The starting design is an 83-residue helical minibinder that does not settle into any reliable position against its target, a PaaI family thioesterase from Pseudomonadota.

Target sequence: MANPADIVPFAKLTGIEIQTLEKDRVVGTLTVRSEICNIASGPAASIHGGALMTFADALGAFGAFQNLPEGCEASTTSESKTNFLSHAPIGSVLTGEAVPLKVGKRLSVWQTKITREDGELVAVVTQSQIYL

Starting binder: HSEEEELEEEAVEYIRKFIEMVLELLKKGDEGVSKEEWKSMYYEVRFYERFLKYAIKHGFPPAEEAYKLAEKALKALEERLKQ

Predicted starting complex, target first:
């Protein structure tokens, strides 16, 4: 299966990989590399909050795009709120799962849960996607 | 070729290869392909079709061939999923 994230340069740069791309569920993975951490190395190095935001934004945007209403060409993030709950050290493989809370004709709202391999919740993101 | 155009060409080529694989599976029949797998392919091709349409409209004509393949694949996938 091709990786849909590769068509978005910034998603490709961070290393986001899409595992599931359905109308009501988008699942991806992100490996924590030093380049996307708060500091470059050491036991305190953990994924940067901005990388978590990028991960969730991509998943929610792909979900919104899957639900693009007739007559619309695109969607864009109009609001995103992130709760940062746990660290994820270098080498962690994170799983993000985006599901819709609402899909309307003018917007959709997506919630993404990002977890570590051990199931610990790293972040929860709620975002609004406006249809254009 | 600018760097931006090279990235777009790479994305279209990835999409084209995926769609061609889907069309080949459709041509050979559903040997070993579950209904869930056909459904997954349908949603992925549908995502790419919309991306290619956007790319064409915003000035990337090389996406036109892949877009035509995507339309063909979507029609065939829709017919397969009716059963």
């Amino acid at each position: 299966m091709a990786n849909p994230a590769d068509i978005v340069p910034f998603a490709k740069l961070t290393g986001i990989e899409i595992q599931t791309l359905e109308k009501d569920r988008v699942v991806g993975t992100l490996t924590v590399r030093s380049e996307i951490c708060n500091i470059a190395s050491g036991p305190a190095a953990s994924i940067h909050g901005g990388a978590l935001m990028t991960f969730a934004d991509a998943l929610g945007a792909f979900g919104a795009f899957q639900n693009l209403p007739e007559g619309c060409e695109a969607s864009t993030t109009s609001e995103s709120k992130t709760n940062f709950l746990s660290h994820a050290p270098i080498g962690s493989v994170l799983t993000g799962e985006a599901v819709p809370l609402k899909v309307g004709k003018r917007l959709s709202v997506w919630q993404t849960k990002i977890t570590r391999e051990d199931g610990e919740l790293v972040a929860v993101v709620t975002q609004s996607q406006i249809y254009l | 070729h600018s760097e931006e155009e090279e990235l777009e060409e790479e994305a279209v080529e990835y999409i084209r290869k995926f769609i061609e694989m889907v069309l080949e599976l459709l041509k050979k029949g559903d040997e070993g392909v579950s209904k869930e797998e056909w459904k997954s392919m349908y949603y992925e091709v549908r995502f790419y079709e919309r991306f290619l349409k956007y790319a064409i409209k915003h000035g990337f004509p090389p996406a036109e061939e892949a877009y035509k393949l995507a339309e063909k694949a979507l029609k065939a996938l829709e017919e397969r999923l009716k059963q």

All structures and binding effects here are computed, not measured. Every mutation is in the binder, and each variant is built from and compared with the running best.

## Variant 1

If you try Tyr43 to Gln and Phe47 to Tyr, what outcome for binding would you anticipate?

Prediction: A decline. Both positions lie in helix 2, but neither design docks convincingly, so contacts offer no explanation.

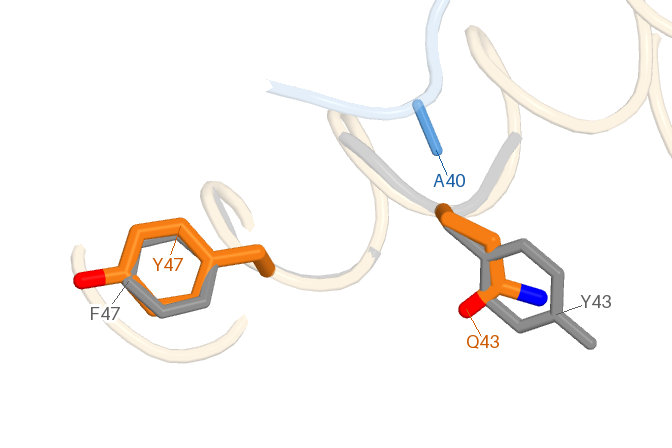
Tyr43 to Gln and Phe47 to Tyr, with the old binder overlaid on the new pose, old side chains gray, new ones orange and target Ala40 blue. Throughout, dashed lines are the polar contacts of just the one model drawn; the text goes by what most predictions agree on, which may be fewer bonds.

## Variant 2

Could Ala11 to Thr in helix 1 and Arg46 to Asn in helix 2 weaken the interaction?

Prediction: Unlikely; it should stay similar. The binder's placement remains uncertain, and neither mutation is kept.

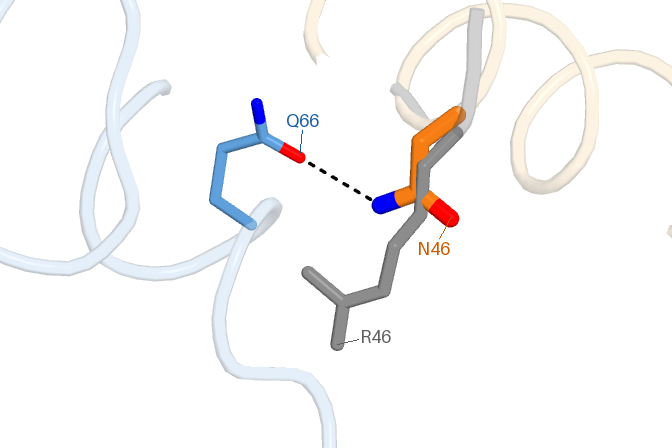
Arg46 to Asn, with target Gln66.

## Variant 3

So if we introduce Phe18 to Trp in helix 1 and Arg50 to His in helix 2, does binding go down?

Prediction: Yes, it drops. There is still no dependable interface to show why.

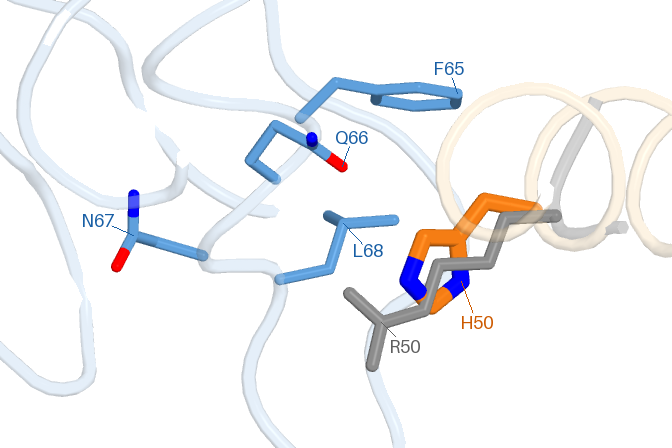
Arg50 to His, with target Phe65, Gln66 and Leu68.

## Variant 4

How would you characterise the impact of Glu44 to Arg and Phe47 to Val on the bound state?

Prediction: It is destabilised. Helix 2 has one charge reversed and one ring removed, but without a trustworthy pose neither can be blamed.

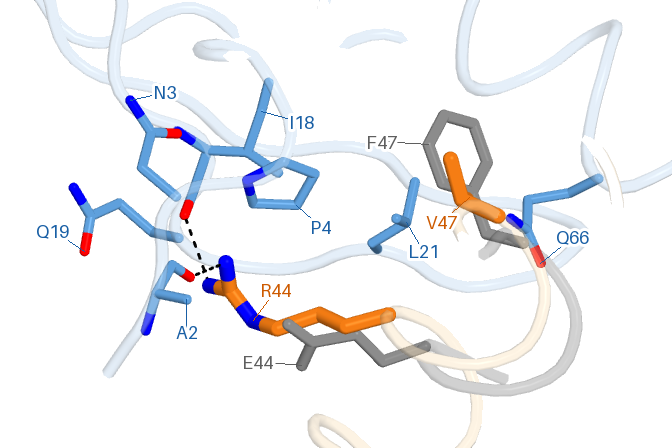
Glu44 to Arg and Phe47 to Val, with target Pro4, Leu21 and Gln66.

## Variant 5

What verdict describes the binding consequence of Tyr43 to Glu and His58 to Tyr, both in helix 2?

Prediction: Decline. Docking remains unresolved, and the starting design is still the running best.

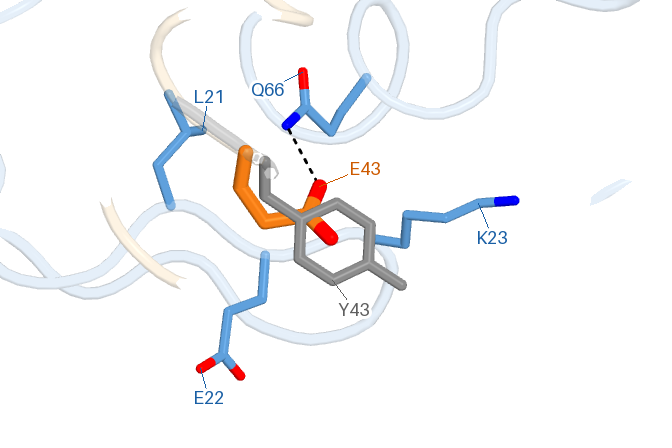
Tyr43 to Glu, with target Leu21, Glu22 and Lys23.

## Variant 6

Are Ala11 to Val, Glu44 to Phe and Arg50 to Lys predicted to strengthen or weaken binding?

Prediction: They strengthen it, giving a new running best. A defined pose appears, with Val11 against target Ile7, Phe44 among target Met1, Pro4 and Leu21, and Lys50 along target Phe65. An aromatic ring plausibly suits that nonpolar cluster better than a carboxylate, though no mutation can take sole credit.

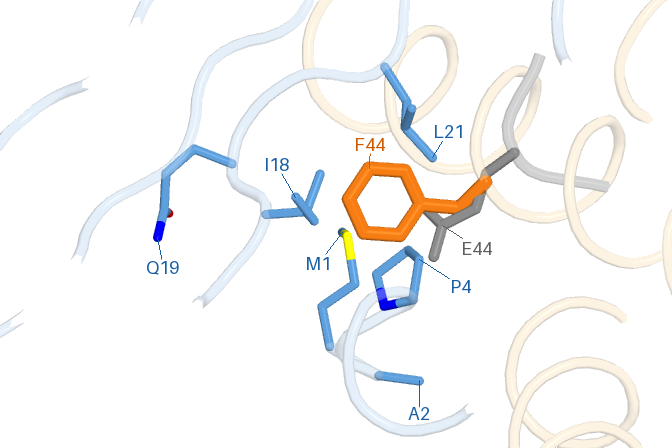
Glu44 to Phe, with target Met1, Pro4 and Leu21.

## Variant 7

What would you anticipate for binding from Tyr43 to Asp?

Prediction: An improvement, and it is kept. Like tyrosine, Asp43 rests on target Leu21 and Glu22 and hydrogen-bonds through its backbone to target Gln66. Its negative charge sits close to that of Glu22, normally a drawback. However, binder Phe47 and Lys50 now reach Gln66, so the gain may come from how the helix sits.

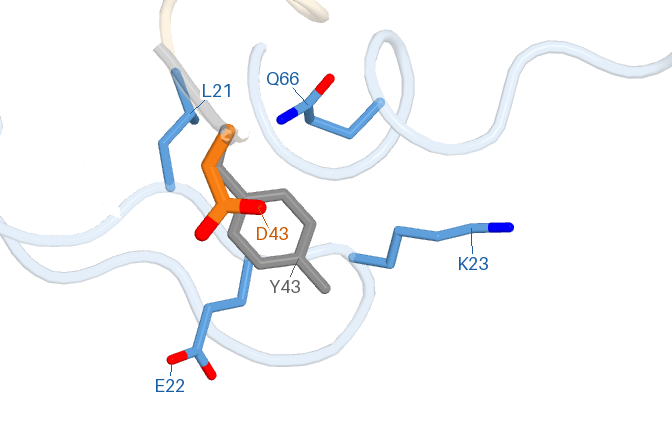
Tyr43 to Asp, with target Leu21, Glu22 and Gln66.

## Variant 8

Could Tyr14 to Lys, Phe51 to Ala and Ala55 to Leu weaken the interaction?

Prediction: Unlikely; they should strengthen it, and all three carry forward. In helix 1, Tyr14's hydrogen bonds to target Asn3 and Asp6 vanish, and Lys14 only grazes target Ala2. In helix 2, Ala51 retains little of Phe51's packing against target Ile7, and Leu55 makes no lasting contact.

Meanwhile, binder Tyr48 gains contact with Ile7 and a hydrogen bond to the Ala2 backbone, and binder Val11 reaches Asp6. Removing two bulky rings may let these neighbours fit more closely.

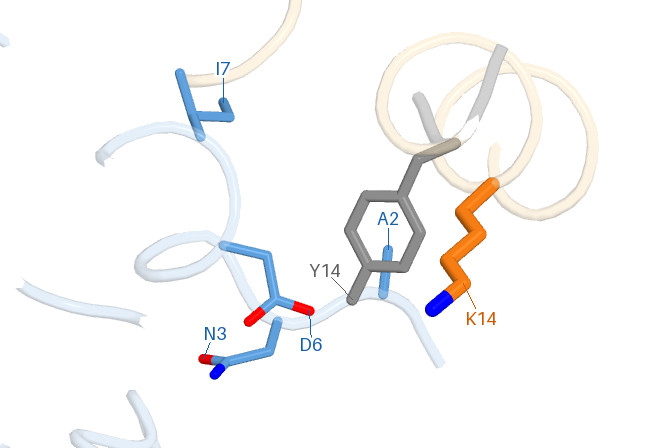
Tyr14 to Lys, with target Ala2, Asn3 and Asp6.

## Variant 9

If we introduce Phe18 to Leu, Arg46 to Glu and Tyr48 to Glu, does binding go down?

Prediction: Yes, it drops sharply. The binder loses its defined pose, in which Phe18 touches target Met1, Arg46 hydrogen-bonds to target Gln66, and Tyr48 covers target Ala2, Pro4 and Ile7. A carboxylate probably suits that last, nonpolar patch poorly, but any of the three could contribute.

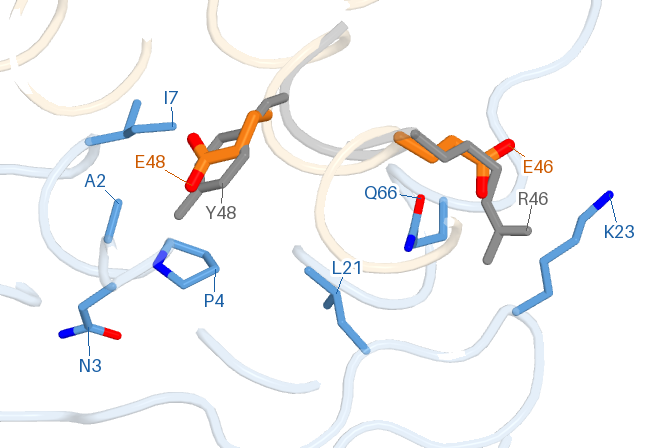
Arg46 to Glu and Tyr48 to Glu, overlaid on the earlier pose, with target Pro4, Ile7, Lys23 and Gln66.

## Variant 10

How do Val11 to Ser and Arg46 to Asn affect the bound state?

Prediction: It is destabilised. Ser11 loses target Ile7 and merely brushes Asp6. Asn46 keeps the hydrogen bond to target Gln66 but no longer reaches target Lys23. Lost packing at either site is a likely cost.

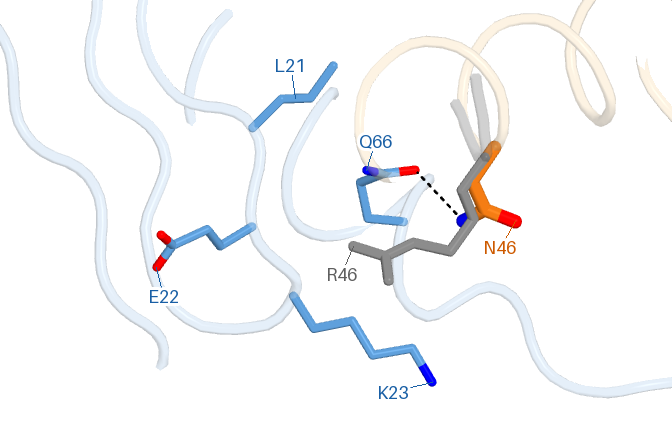
Arg46 to Asn, with target Lys23 and Gln66.

## Variant 11

What is the binding consequence of Lys17 to Ala, Tyr48 to Phe and Phe60 to Met?

Prediction: None. The running best stands. Positions 17, in helix 1, and 60, in a loop, make no persistent contact. Phe48 loses the hydrogen bond to target Ala2 but still covers Ala2, Pro4 and Ile7, suggesting that the ring matters more than the hydroxyl.

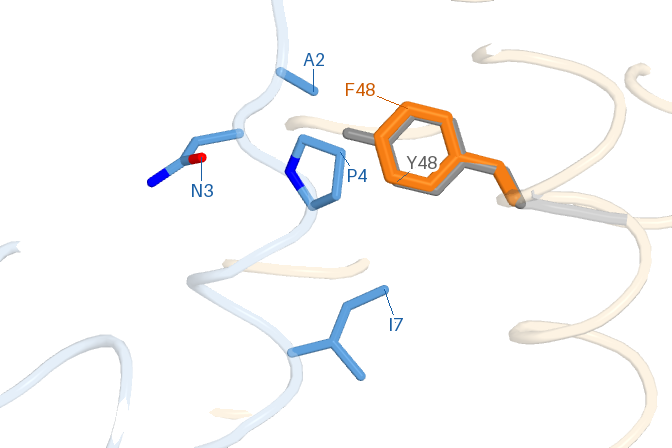
Tyr48 to Phe, with target Ala2, Pro4 and Ile7.

## Variant 12

Is Asp43 to Tyr predicted to strengthen or weaken binding?

Prediction: It weakens it, so Asp43 stays. Tyrosine removes the like-charge pairing and adds contact with target Lys23, yet binder Phe44, Lys50 and Tyr54 lose target Gln19, Leu68 and Ala74, respectively. Again, effects along the helix seem to outweigh local ones.

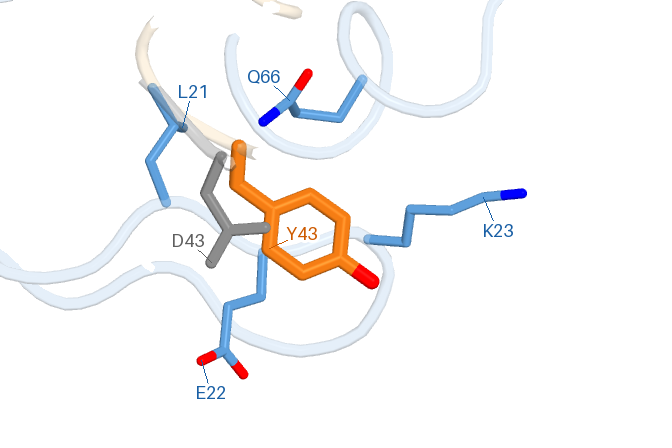
Asp43 to Tyr, with target Leu21, Glu22 and Lys23.

## Variant 13

If you try Arg46 to His and Lys57 to Leu, what would you expect for binding?

Prediction: A decline. His46 still hydrogen-bonds to target Gln66 but loses target Lys23. Further along helix 2, Leu57 touches target Glu73 but cannot form lysine's salt bridge with it. Either loss could be responsible.

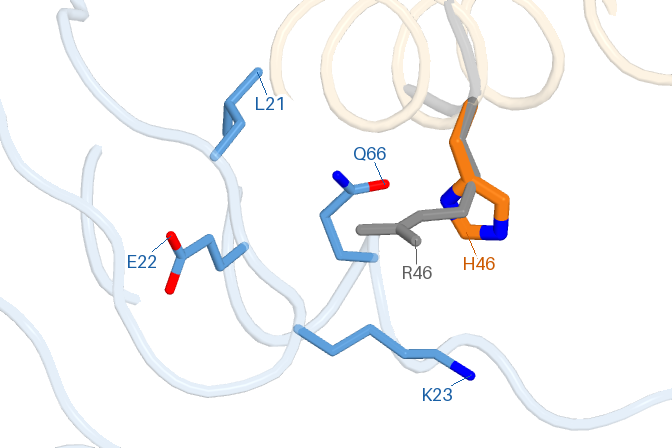
Arg46 to His, with target Lys23 and Gln66.

## Variant 14

Could Lys14 to Leu weaken the interaction?

Prediction: Yes, it likely does. Position 14 gives up only a glancing touch on target Ala2, so the cause may be indirect. Although some contacts form elsewhere, binder Tyr48 loses its hydrogen bond to Ala2, Val11 leaves target Asp6, and Phe44 leaves target Gln19.

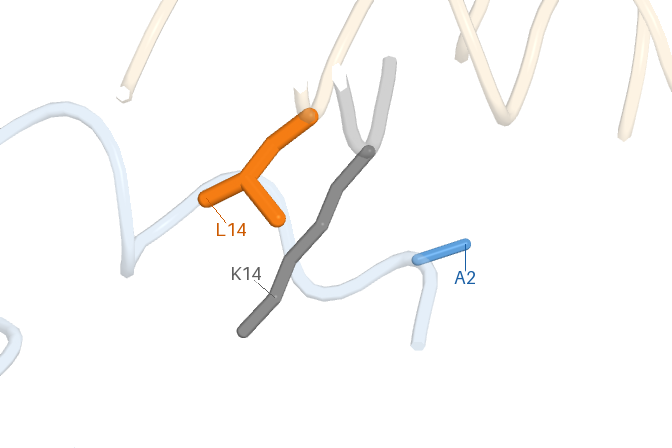
Lys14 to Leu, with target Ala2.

## Variant 15

So if we introduce Phe18 to Tyr, Tyr48 to Phe and Lys50 to His, does binding go down?

Prediction: No, it holds steady, and the running best is unchanged. The ring at 18 shifts from target Met1 to Ala2, Phe48 preserves the packing without the hydrogen bond, and His50 meets target Phe65 and Leu68 just as lysine does.

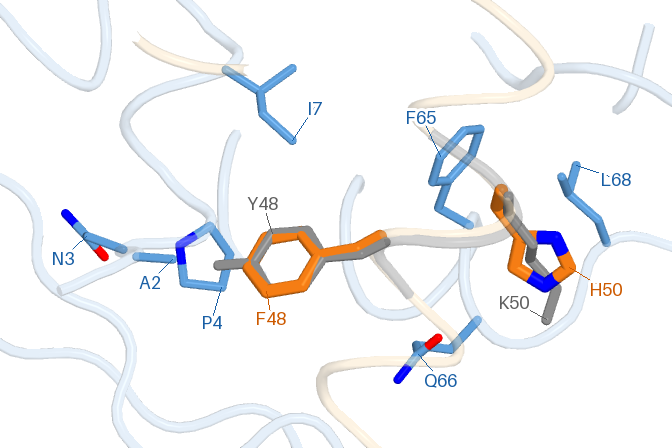
Tyr48 to Phe and Lys50 to His, with target Pro4, Ile7, Phe65 and Leu68.

## Variant 16

How would you characterise the impact of Glu8 to Leu and Ser40 to Lys on the bound state?

Prediction: It is stabilised, and both are kept. Neither old residue steadily engages the target. Leu8, in helix 1, just skims target Ile7, while Lys40, in helix 2, lies against target Met1 and hydrogen-bonds to the target's Gln19 backbone. Lysine's reach may help, though its share is not isolated.

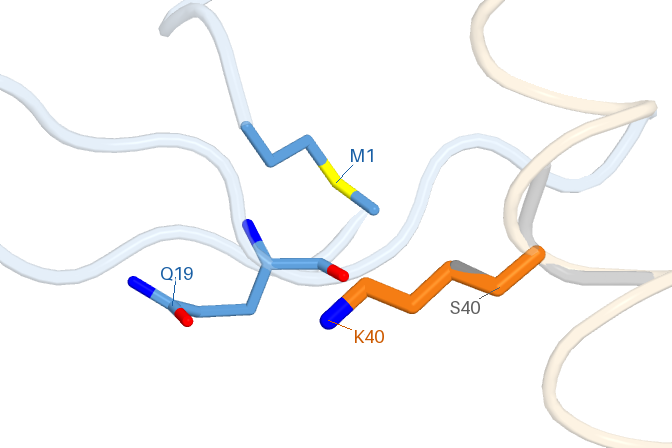
Ser40 to Lys, with target Met1 and Gln19.

## Variant 17

What verdict describes the binding consequence of Phe18 to Ser and Phe44 to Tyr?

Prediction: Decline. Both add hydrogen bonds to the target backbone, Ser18 at Ala2 and Tyr44 at Ile18 and Gln19. But binder Ile15 loses target Ile7, and Tyr48 loses target Pro4 and Ile7. The new bonds apparently do not repay the lost nonpolar packing.

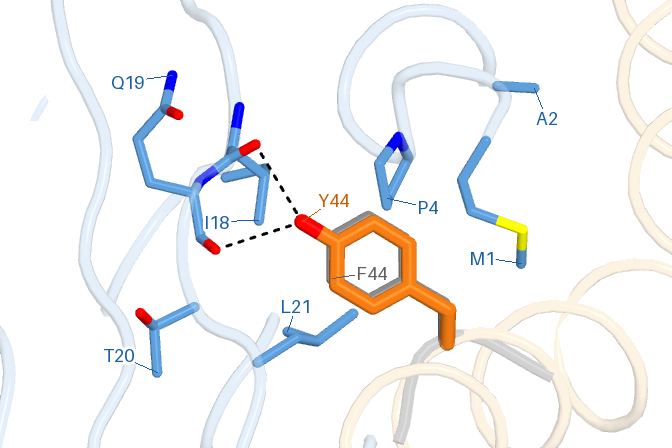
Phe44 to Tyr, with target Ile18, Gln19 and Leu21.

## Variant 18

Are Leu7 to Glu and Met41 to Phe predicted to strengthen or weaken binding?

Prediction: They strengthen it, and both are kept. Neither old side chain holds a contact. Now Glu7, in helix 1, lightly touches target Lys12, while Phe41, in helix 2, presses against target Met1. Binder Tyr48 also gains a hydrogen bond to the Met1 backbone. Fuller enclosure of that methionine is one plausible explanation.

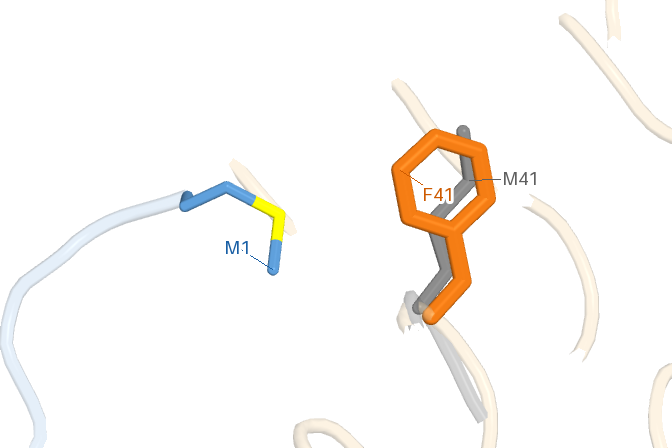
Met41 to Phe, with target Met1.

## What this target wants

Variant 18 is the overall best and is predicted to bind far better than the start, with a confidently modelled interface. It combines the mutations of variants 6, 7, 8, 16 and 18.

Final binder: HSEEEEELEEVVEKIRKFIEMVLELLKKGDEGVSKEEWKKFYDFVRFYEKALKYLIKHGFPPAEEAYKLAEKALKALEERLKQ

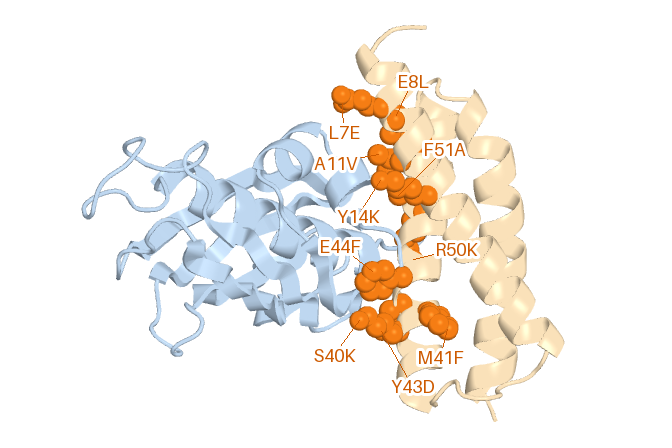
The final complex, with the target pale blue, the binder pale orange and side chains changed from the start as orange spheres.

The predictions favor an interface carried by aromatic rings on helix 2. Phe44 fits among target Met1, Pro4, Ile18 and Leu21, Phe41 adds cover for Met1, and Phe47 reaches target Phe62 and Phe65. Either Tyr or Phe at 48 covers target Ala2, Pro4 and Ile7. Helix 1 supplies nonpolar support through Val11, Ile15 and a ring at 18.

Around this core, they favor long, positive side chains: Lys40 by target Gln19, Arg46 by target Gln66, and Lys57 by target Glu73. Single mutations support Asp over Tyr at 43 and Lys over Leu at 14; the other preferences rest on combined mutations and modelled contacts.

The same predictions argue against small polar residues at 11 and 18, shorter side chains at 46, acids at 44 or 48, and trading nonpolar packing for extra hydrogen bonds.